# Side-chain replacements in a nanobody designed against an endonuclease

Target endonuclease, possibly a single domain of it: MTEDNKTTTWWVYFLRCNDNSLYAGVTTDIQRRIAEHNNSKLGAKYTRARRPVSLAYLEAADNKSSACKKEYQIRHLTKAKKEQLVSIFNHK

Starting nanobody (VHH): QLQLVESGGGLVQAGGSMRLSCAASGTISDNIMGWHRQAPGKQRELVAKIEYGVTYYDDSVKGRFTISRDNTKNTVYLQMNSLKVEDTAVYYCAALEYKGEVNIYWGQGTQVTVSS

Every binding effect described here, like every structure, is predicted by computation and has not been measured. Numbering runs sequentially along each chain and follows no antibody scheme.

One side of the site is a target helix presenting hydrophobic Leu85, Ile88 and Phe89 to the nanobody's CDR3 and framework. The other is a strand and loop carrying target Glu59, Ala60 and Asp62, which face mainly CDR1 and CDR2. Binder Tyr98 reaches between Glu59 and the target's helical Lys70, Gln73 and Ile74. Each step is compared with the parent, meaning the best design so far.

## Step 1: G34L

G34L is predicted to diminish binding sharply and is dropped. In the parent, CDR1 Gly34 just grazes target Phe89, while the leucine variant has no reliable bound arrangement. A plausible reading is that there is no room for a bulky side chain here.

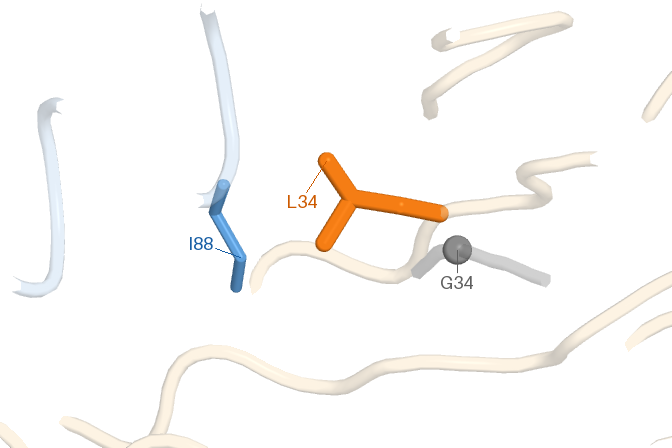
G34L near target Ile88, with the old residue in gray, the new side chain in orange and the target in blue. These views use one predicted model apiece and draw its polar contacts as dashes; the text counts only contacts that most of the models share.

## Step 2: N31I

N31I is predicted to diminish binding, so Asn31 stays. Neither side chain at this CDR1 position holds a consistent contact with the target. Binder Glu51 ends up near the similarly charged target Glu59, but the direct contacts do not explain the loss.

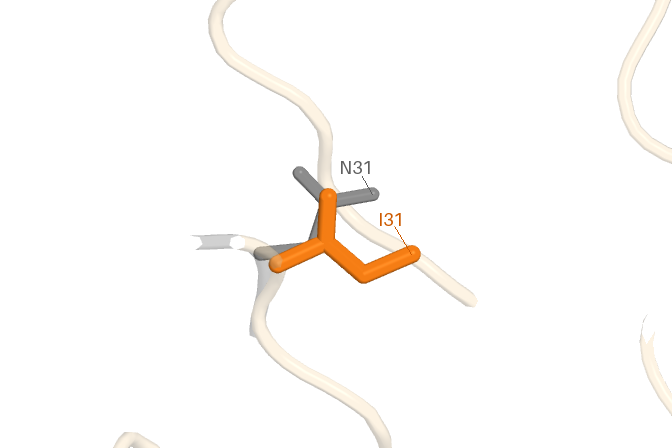
N31I, with no target residue near enough to draw.

## Step 3: I104A

Predicted binding diminishes with I104A, and the parent stands. CDR3 Ile104 nestles against target Gln84, Leu85, Ile88 and Phe89, whereas alanine only brushes Gln84 and Ile88. New polar contacts, including a hydrogen bond from binder Asn103 to target Lys81, apparently cannot repay the lost hydrophobic burial.

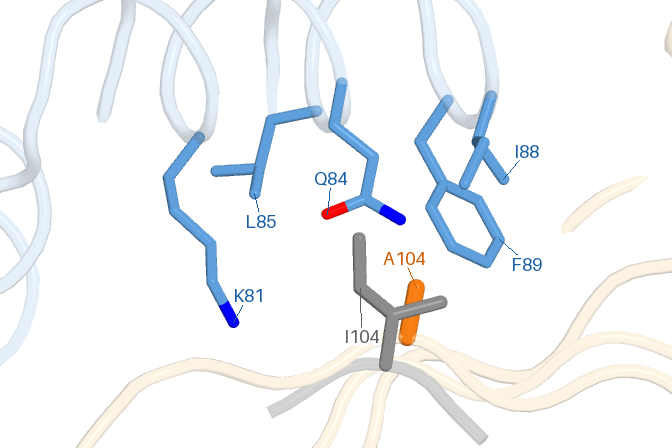
I104A beside target Gln84, Leu85, Ile88 and Phe89.

## Step 4: I104E

I104E is predicted to diminish binding severely and is discarded. The variant cannot be placed on the target with confidence. Burying a carboxylate against target Leu85, Ile88 and Phe89 would strip away its water with little compensation, which may be why it fares worse than alanine.

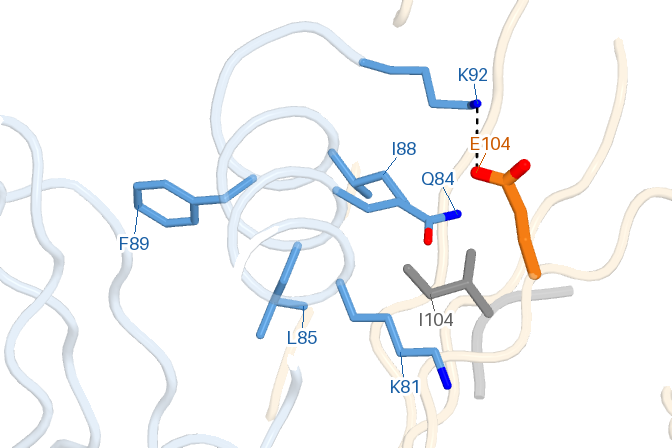
I104E with target Lys81, Gln84, Leu85, Ile88, Phe89 and Lys92.

## Step 5: N103L

N103L is expected to diminish binding and is not kept. Both side chains at this CDR3 position merely skim target Lys81. Elsewhere, binder Lys49, Ala94 and Val102 lose their packing with target His91, Phe89 and Gln73, respectively, suggesting an indirect change in how the nanobody sits.

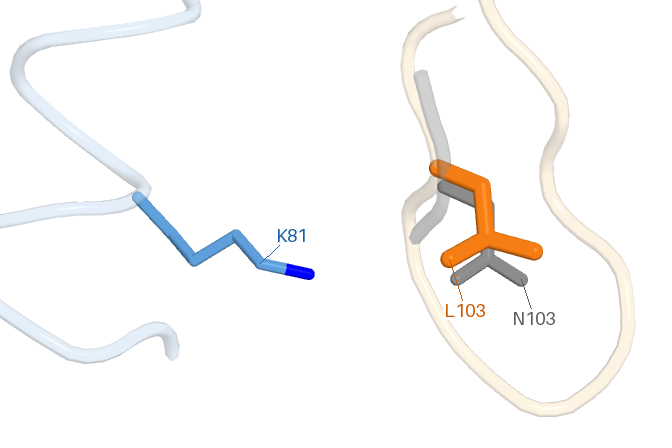
N103L next to target Lys81.

## Step 6: E101N

E101N leaves predicted binding essentially unchanged, and the parent keeps Glu101. Either residue makes only glancing contact with target Gln73, so the charge at this CDR3 position seems to matter little.

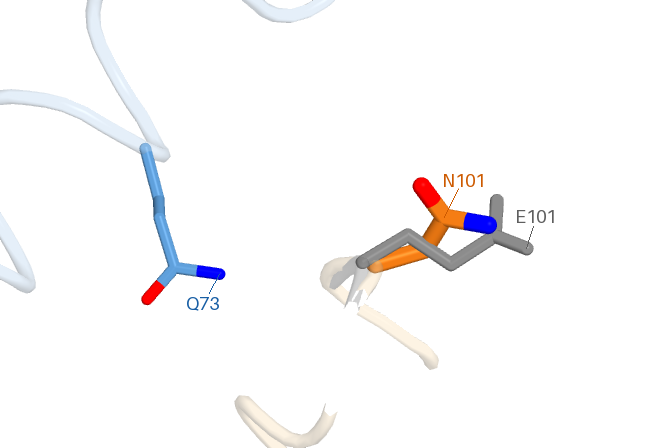
E101N next to target Gln73.

## Step 7: I104L

I104L is predicted to diminish binding, so isoleucine remains. Leucine retains contact with target Gln84, Ile88 and Phe89 but misses Leu85. Since the two residues are isomers, the result suggests that shape matters here as well as hydrophobicity.

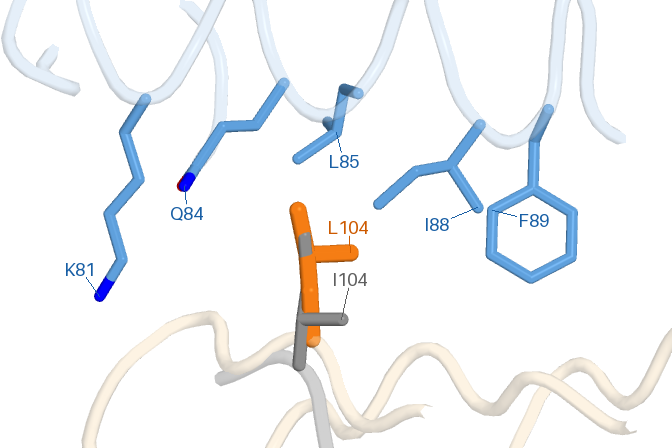
I104L beside target Gln84, Leu85, Ile88 and Phe89.

## Step 8: I32E

I32E is predicted to boost binding and becomes the parent. Like isoleucine, the CDR1 glutamate rests against target Glu59 and Phe89, and it adds a hydrogen bond to target Tyr57. Binder Glu51 also gains a salt bridge to target Lys70, and binder Val54 meets target Trp11.

These gains presumably outweigh the costs: binder Glu32 and Glu51 both lie close to the negative Glu59, and binder Lys49 loses its contact with target His91. A nearby like charge need not rule out a replacement that finds a polar partner.

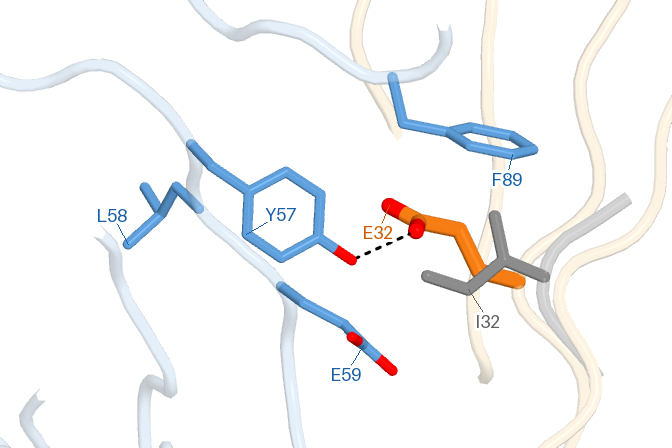
I32E among target Tyr57, Leu58, Glu59 and Phe89.

## Step 9: V54S

With V54S, predicted binding diminishes greatly, and valine is retained. CDR2 Val54 covers target Trp11 and Ala60, which the smaller, polar serine hardly reaches. The salt bridge from binder Glu51 to target Lys70 is among the other losses. This small hydrophobic patch probably helps anchor CDR2.

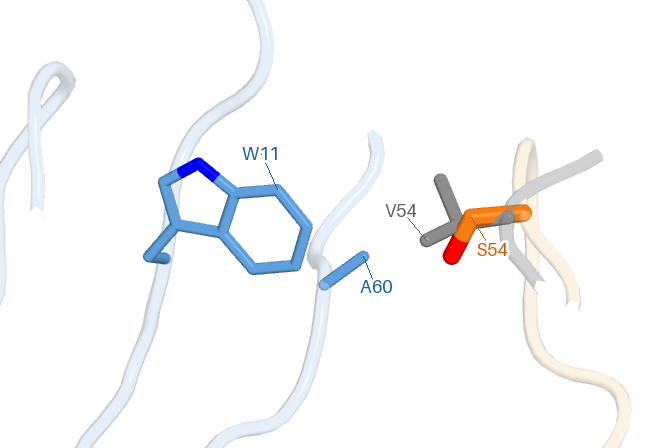
V54S facing target Trp11 and Ala60.

## Step 10: Y52S

Y52S is predicted to boost binding and is carried forward, giving I32E/Y52S. The CDR2 tyrosine lies against target Ala61 and Asp62. Serine stays in touch with Asp62 and adds a hydrogen bond to it. A hydroxyl on a short side chain seems to suit this loop better than a large ring, even though binder Asp30 now sits near the same acidic residue.

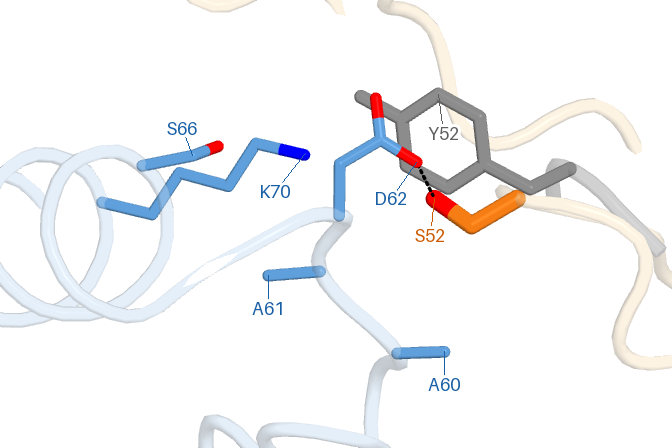
Y52S with target Ala60, Ala61, Asp62, Ser66 and Lys70.

## Step 11: V102E

V102E is expected to diminish binding drastically and is set aside. In the parent, CDR3 Val102 leans on target Gln73 and Leu77 while its backbone hydrogen-bonds to target Lys81. The variant gives no dependable complex to inspect. Despite the nearby lysine, the side chain's surroundings are probably too nonpolar for a carboxylate.

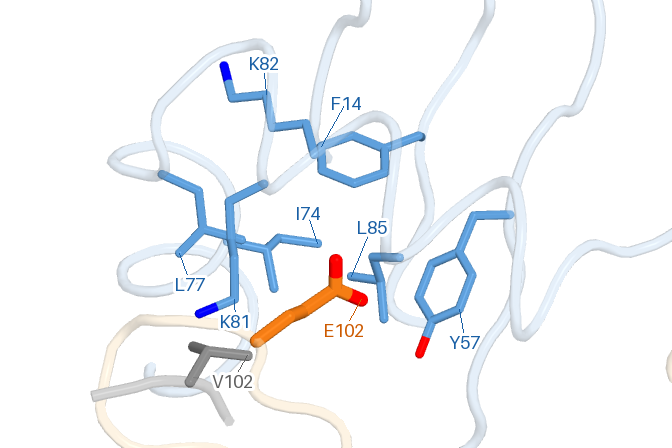
V102E overlaid on the parent's pose, with target Tyr57, Ile74, Leu77, Lys81 and Leu85 among the residues drawn.

## Step 12: E51S

A boost in binding is predicted for E51S, which joins the parent. CDR2 Glu51 forms a salt bridge with target Lys70 but also presses against the negative target Glu59. Serine gives up both and hydrogen-bonds to the backbone of target Ala60. The backbone of binder Asp30 now bonds to Lys70, and binder Glu32 and Ser52 settle against target Tyr57 and Ala60, respectively.

Less repulsion and a closer fit are the likely benefits. They come despite the loss of binder Asp58's salt bridge to target Lys92 and binder Ile104's contact with target Leu85, so neither appears indispensable.

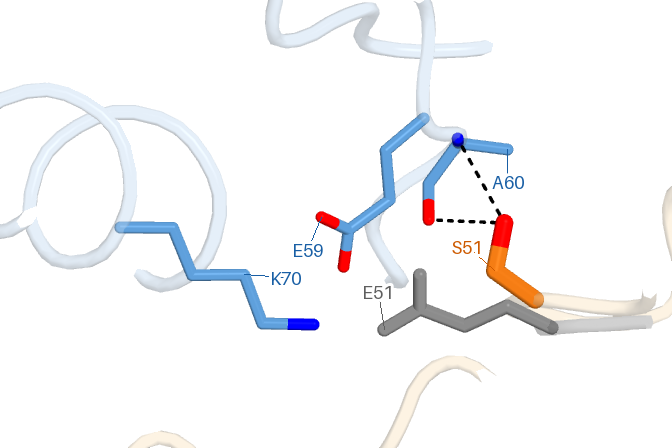
E51S near target Glu59, Ala60 and Lys70.

## Step 13: S52R

S52R is predicted to diminish binding, and Ser52 stays. Arginine still contacts target Ala60, Ala61 and Asp62, and it forms a salt bridge with Asp62. However, it lacks the hydrogen bond that the parent's serine makes to the Ala61 backbone. Together with the tyrosine result, this suggests that a compact fit is worth more here than bulk or complementary charge.

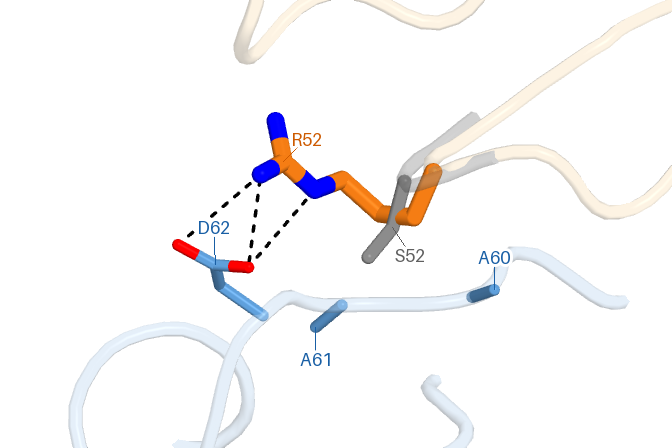
S52R alongside target Ala60, Ala61 and Asp62.

## Step 14: K49S

Modelled binding diminishes with K49S, so lysine is kept. CDR2 Lys49 hydrogen-bonds to the backbones of target Leu58 and Phe89, linking the strand and helix sides of the site. Serine bonds to target His91 instead and is presumably too short to make that bridge.

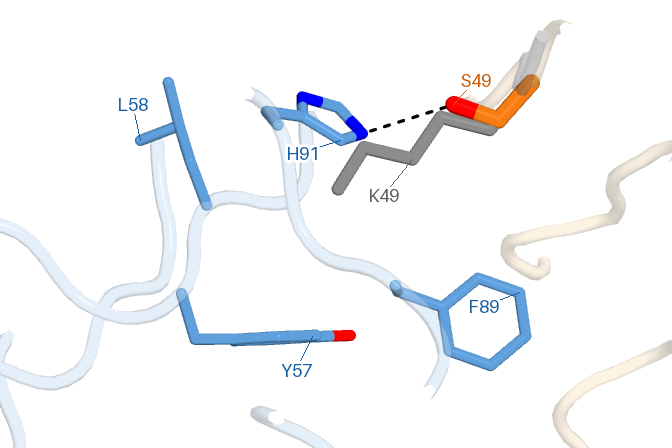
K49S with target Tyr57, Leu58, Phe89 and His91.

## Step 15: S51M

S51M is predicted to diminish binding and is not adopted. Methionine lies against target Glu59 but forfeits the hydrogen bond to the target Ala60 backbone. The bonds from binder Asp30 to target Lys70 and from binder Ser52 to target Ala61 also disappear. Neutral methionine and charged glutamate both trail serine, so small size and backbone bonding probably matter beyond simply removing a charge.

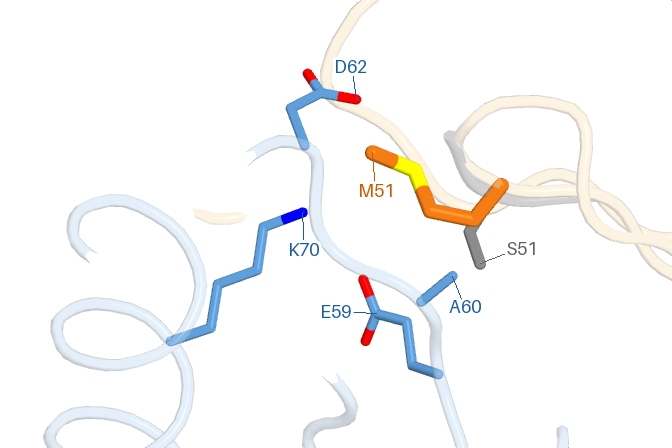
S51M near target Glu59, Ala60, Asp62 and Lys70.

## Step 16: Y56Q

Predicted binding holds about level with Y56Q, and the parent retains Tyr56. Glutamine preserves this CDR2 position's contact with target His91, bonds to it through its own backbone, and adds a hydrogen bond to the target Leu58 backbone. The new bonds may only offset the lost aromatic surface and the cost of shedding water.

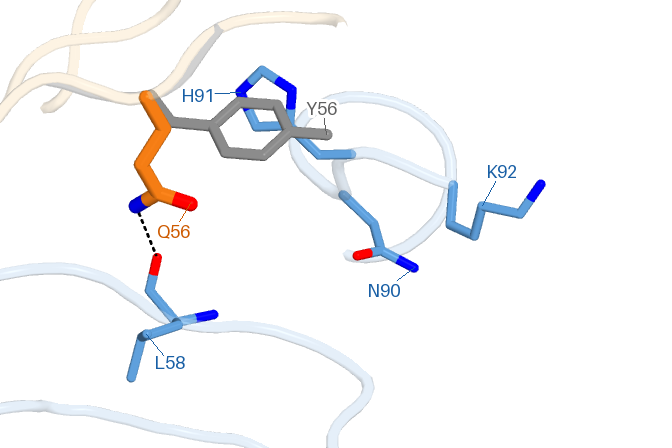
Y56Q with target Leu58, Asn90, His91 and Lys92.

## Step 17: L96F

L96F is predicted to diminish binding steeply, so leucine stays. CDR3 Leu96 fits against target Leu85 and Phe89, whereas the phenylalanine variant has no trustworthy binding pose. Both residues are hydrophobic, which points to crowding by the larger, rigid ring as the likely cause.

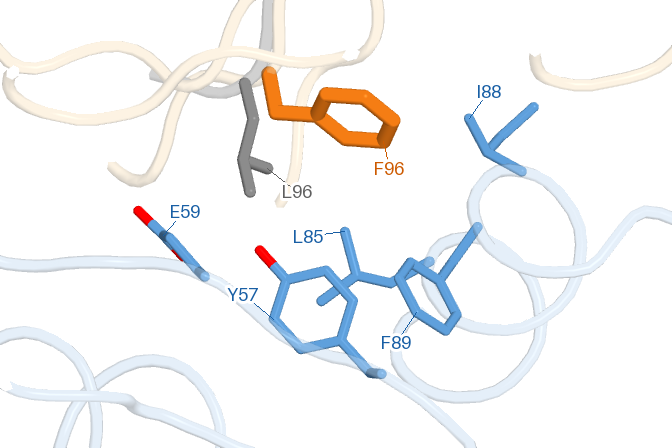
L96F among target Tyr57, Glu59, Leu85, Ile88 and Phe89.

## The resulting design

The best design is I32E/E51S/Y52S, which is predicted to bind far better than the starting nanobody and has a confidently modelled interface.

Final sequence: QLQLVESGGGLVQAGGSMRLSCAASGTISDNEMGWHRQAPGKQRELVAKISSGVTYYDDSVKGRFTISRDNTKNTVYLQMNSLKVEDTAVYYCAALEYKGEVNIYWGQGTQVTVSS

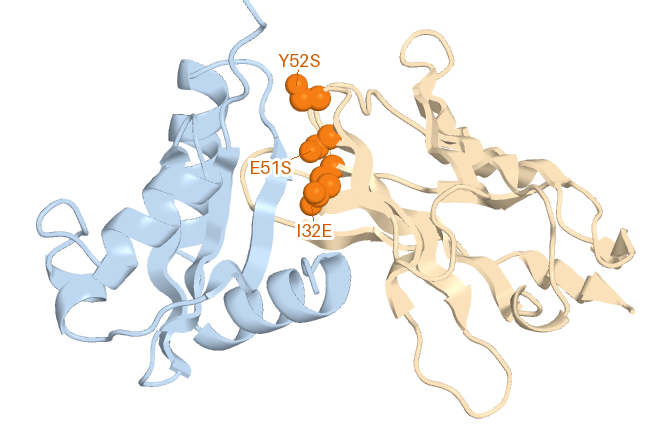
The whole final complex, with the target in pale blue, the nanobody in pale orange and the I32E/E51S/Y52S side chains as orange spheres.

## What this target wants from a binder

The predictions favor closely fitted aliphatic side chains on the target's nonpolar surfaces: binder Leu96 and Ile104 on the helix bearing Ile88 and Phe89, binder Val102 by target Leu77, and binder Val54 over target Trp11 and Ala60. Binder His36, Leu46, Tyr98 and Trp106 also contact the target in both the starting and final designs, but no step tests them.

Along the target's acidic strand and loop, the predictions favor well-placed hydrogen bonds. In the binder, that means small serines at 51 and 52 for target Ala60 through Asp62, Glu32 for target Tyr57, and a long Lys49 spanning the backbones of target Leu58 and Phe89. Binder positions 56 and 101 each tolerate the one polar alternative tried, while 31 and 103 prefer asparagine to the hydrophobic residues tested.

The largest predicted penalties come from extra bulk at binder 34 or 96, negative charge at 102 or 104, and serine in place of Val54. Long side chains at 51 and 52 are also disfavored, even when they offer a salt bridge.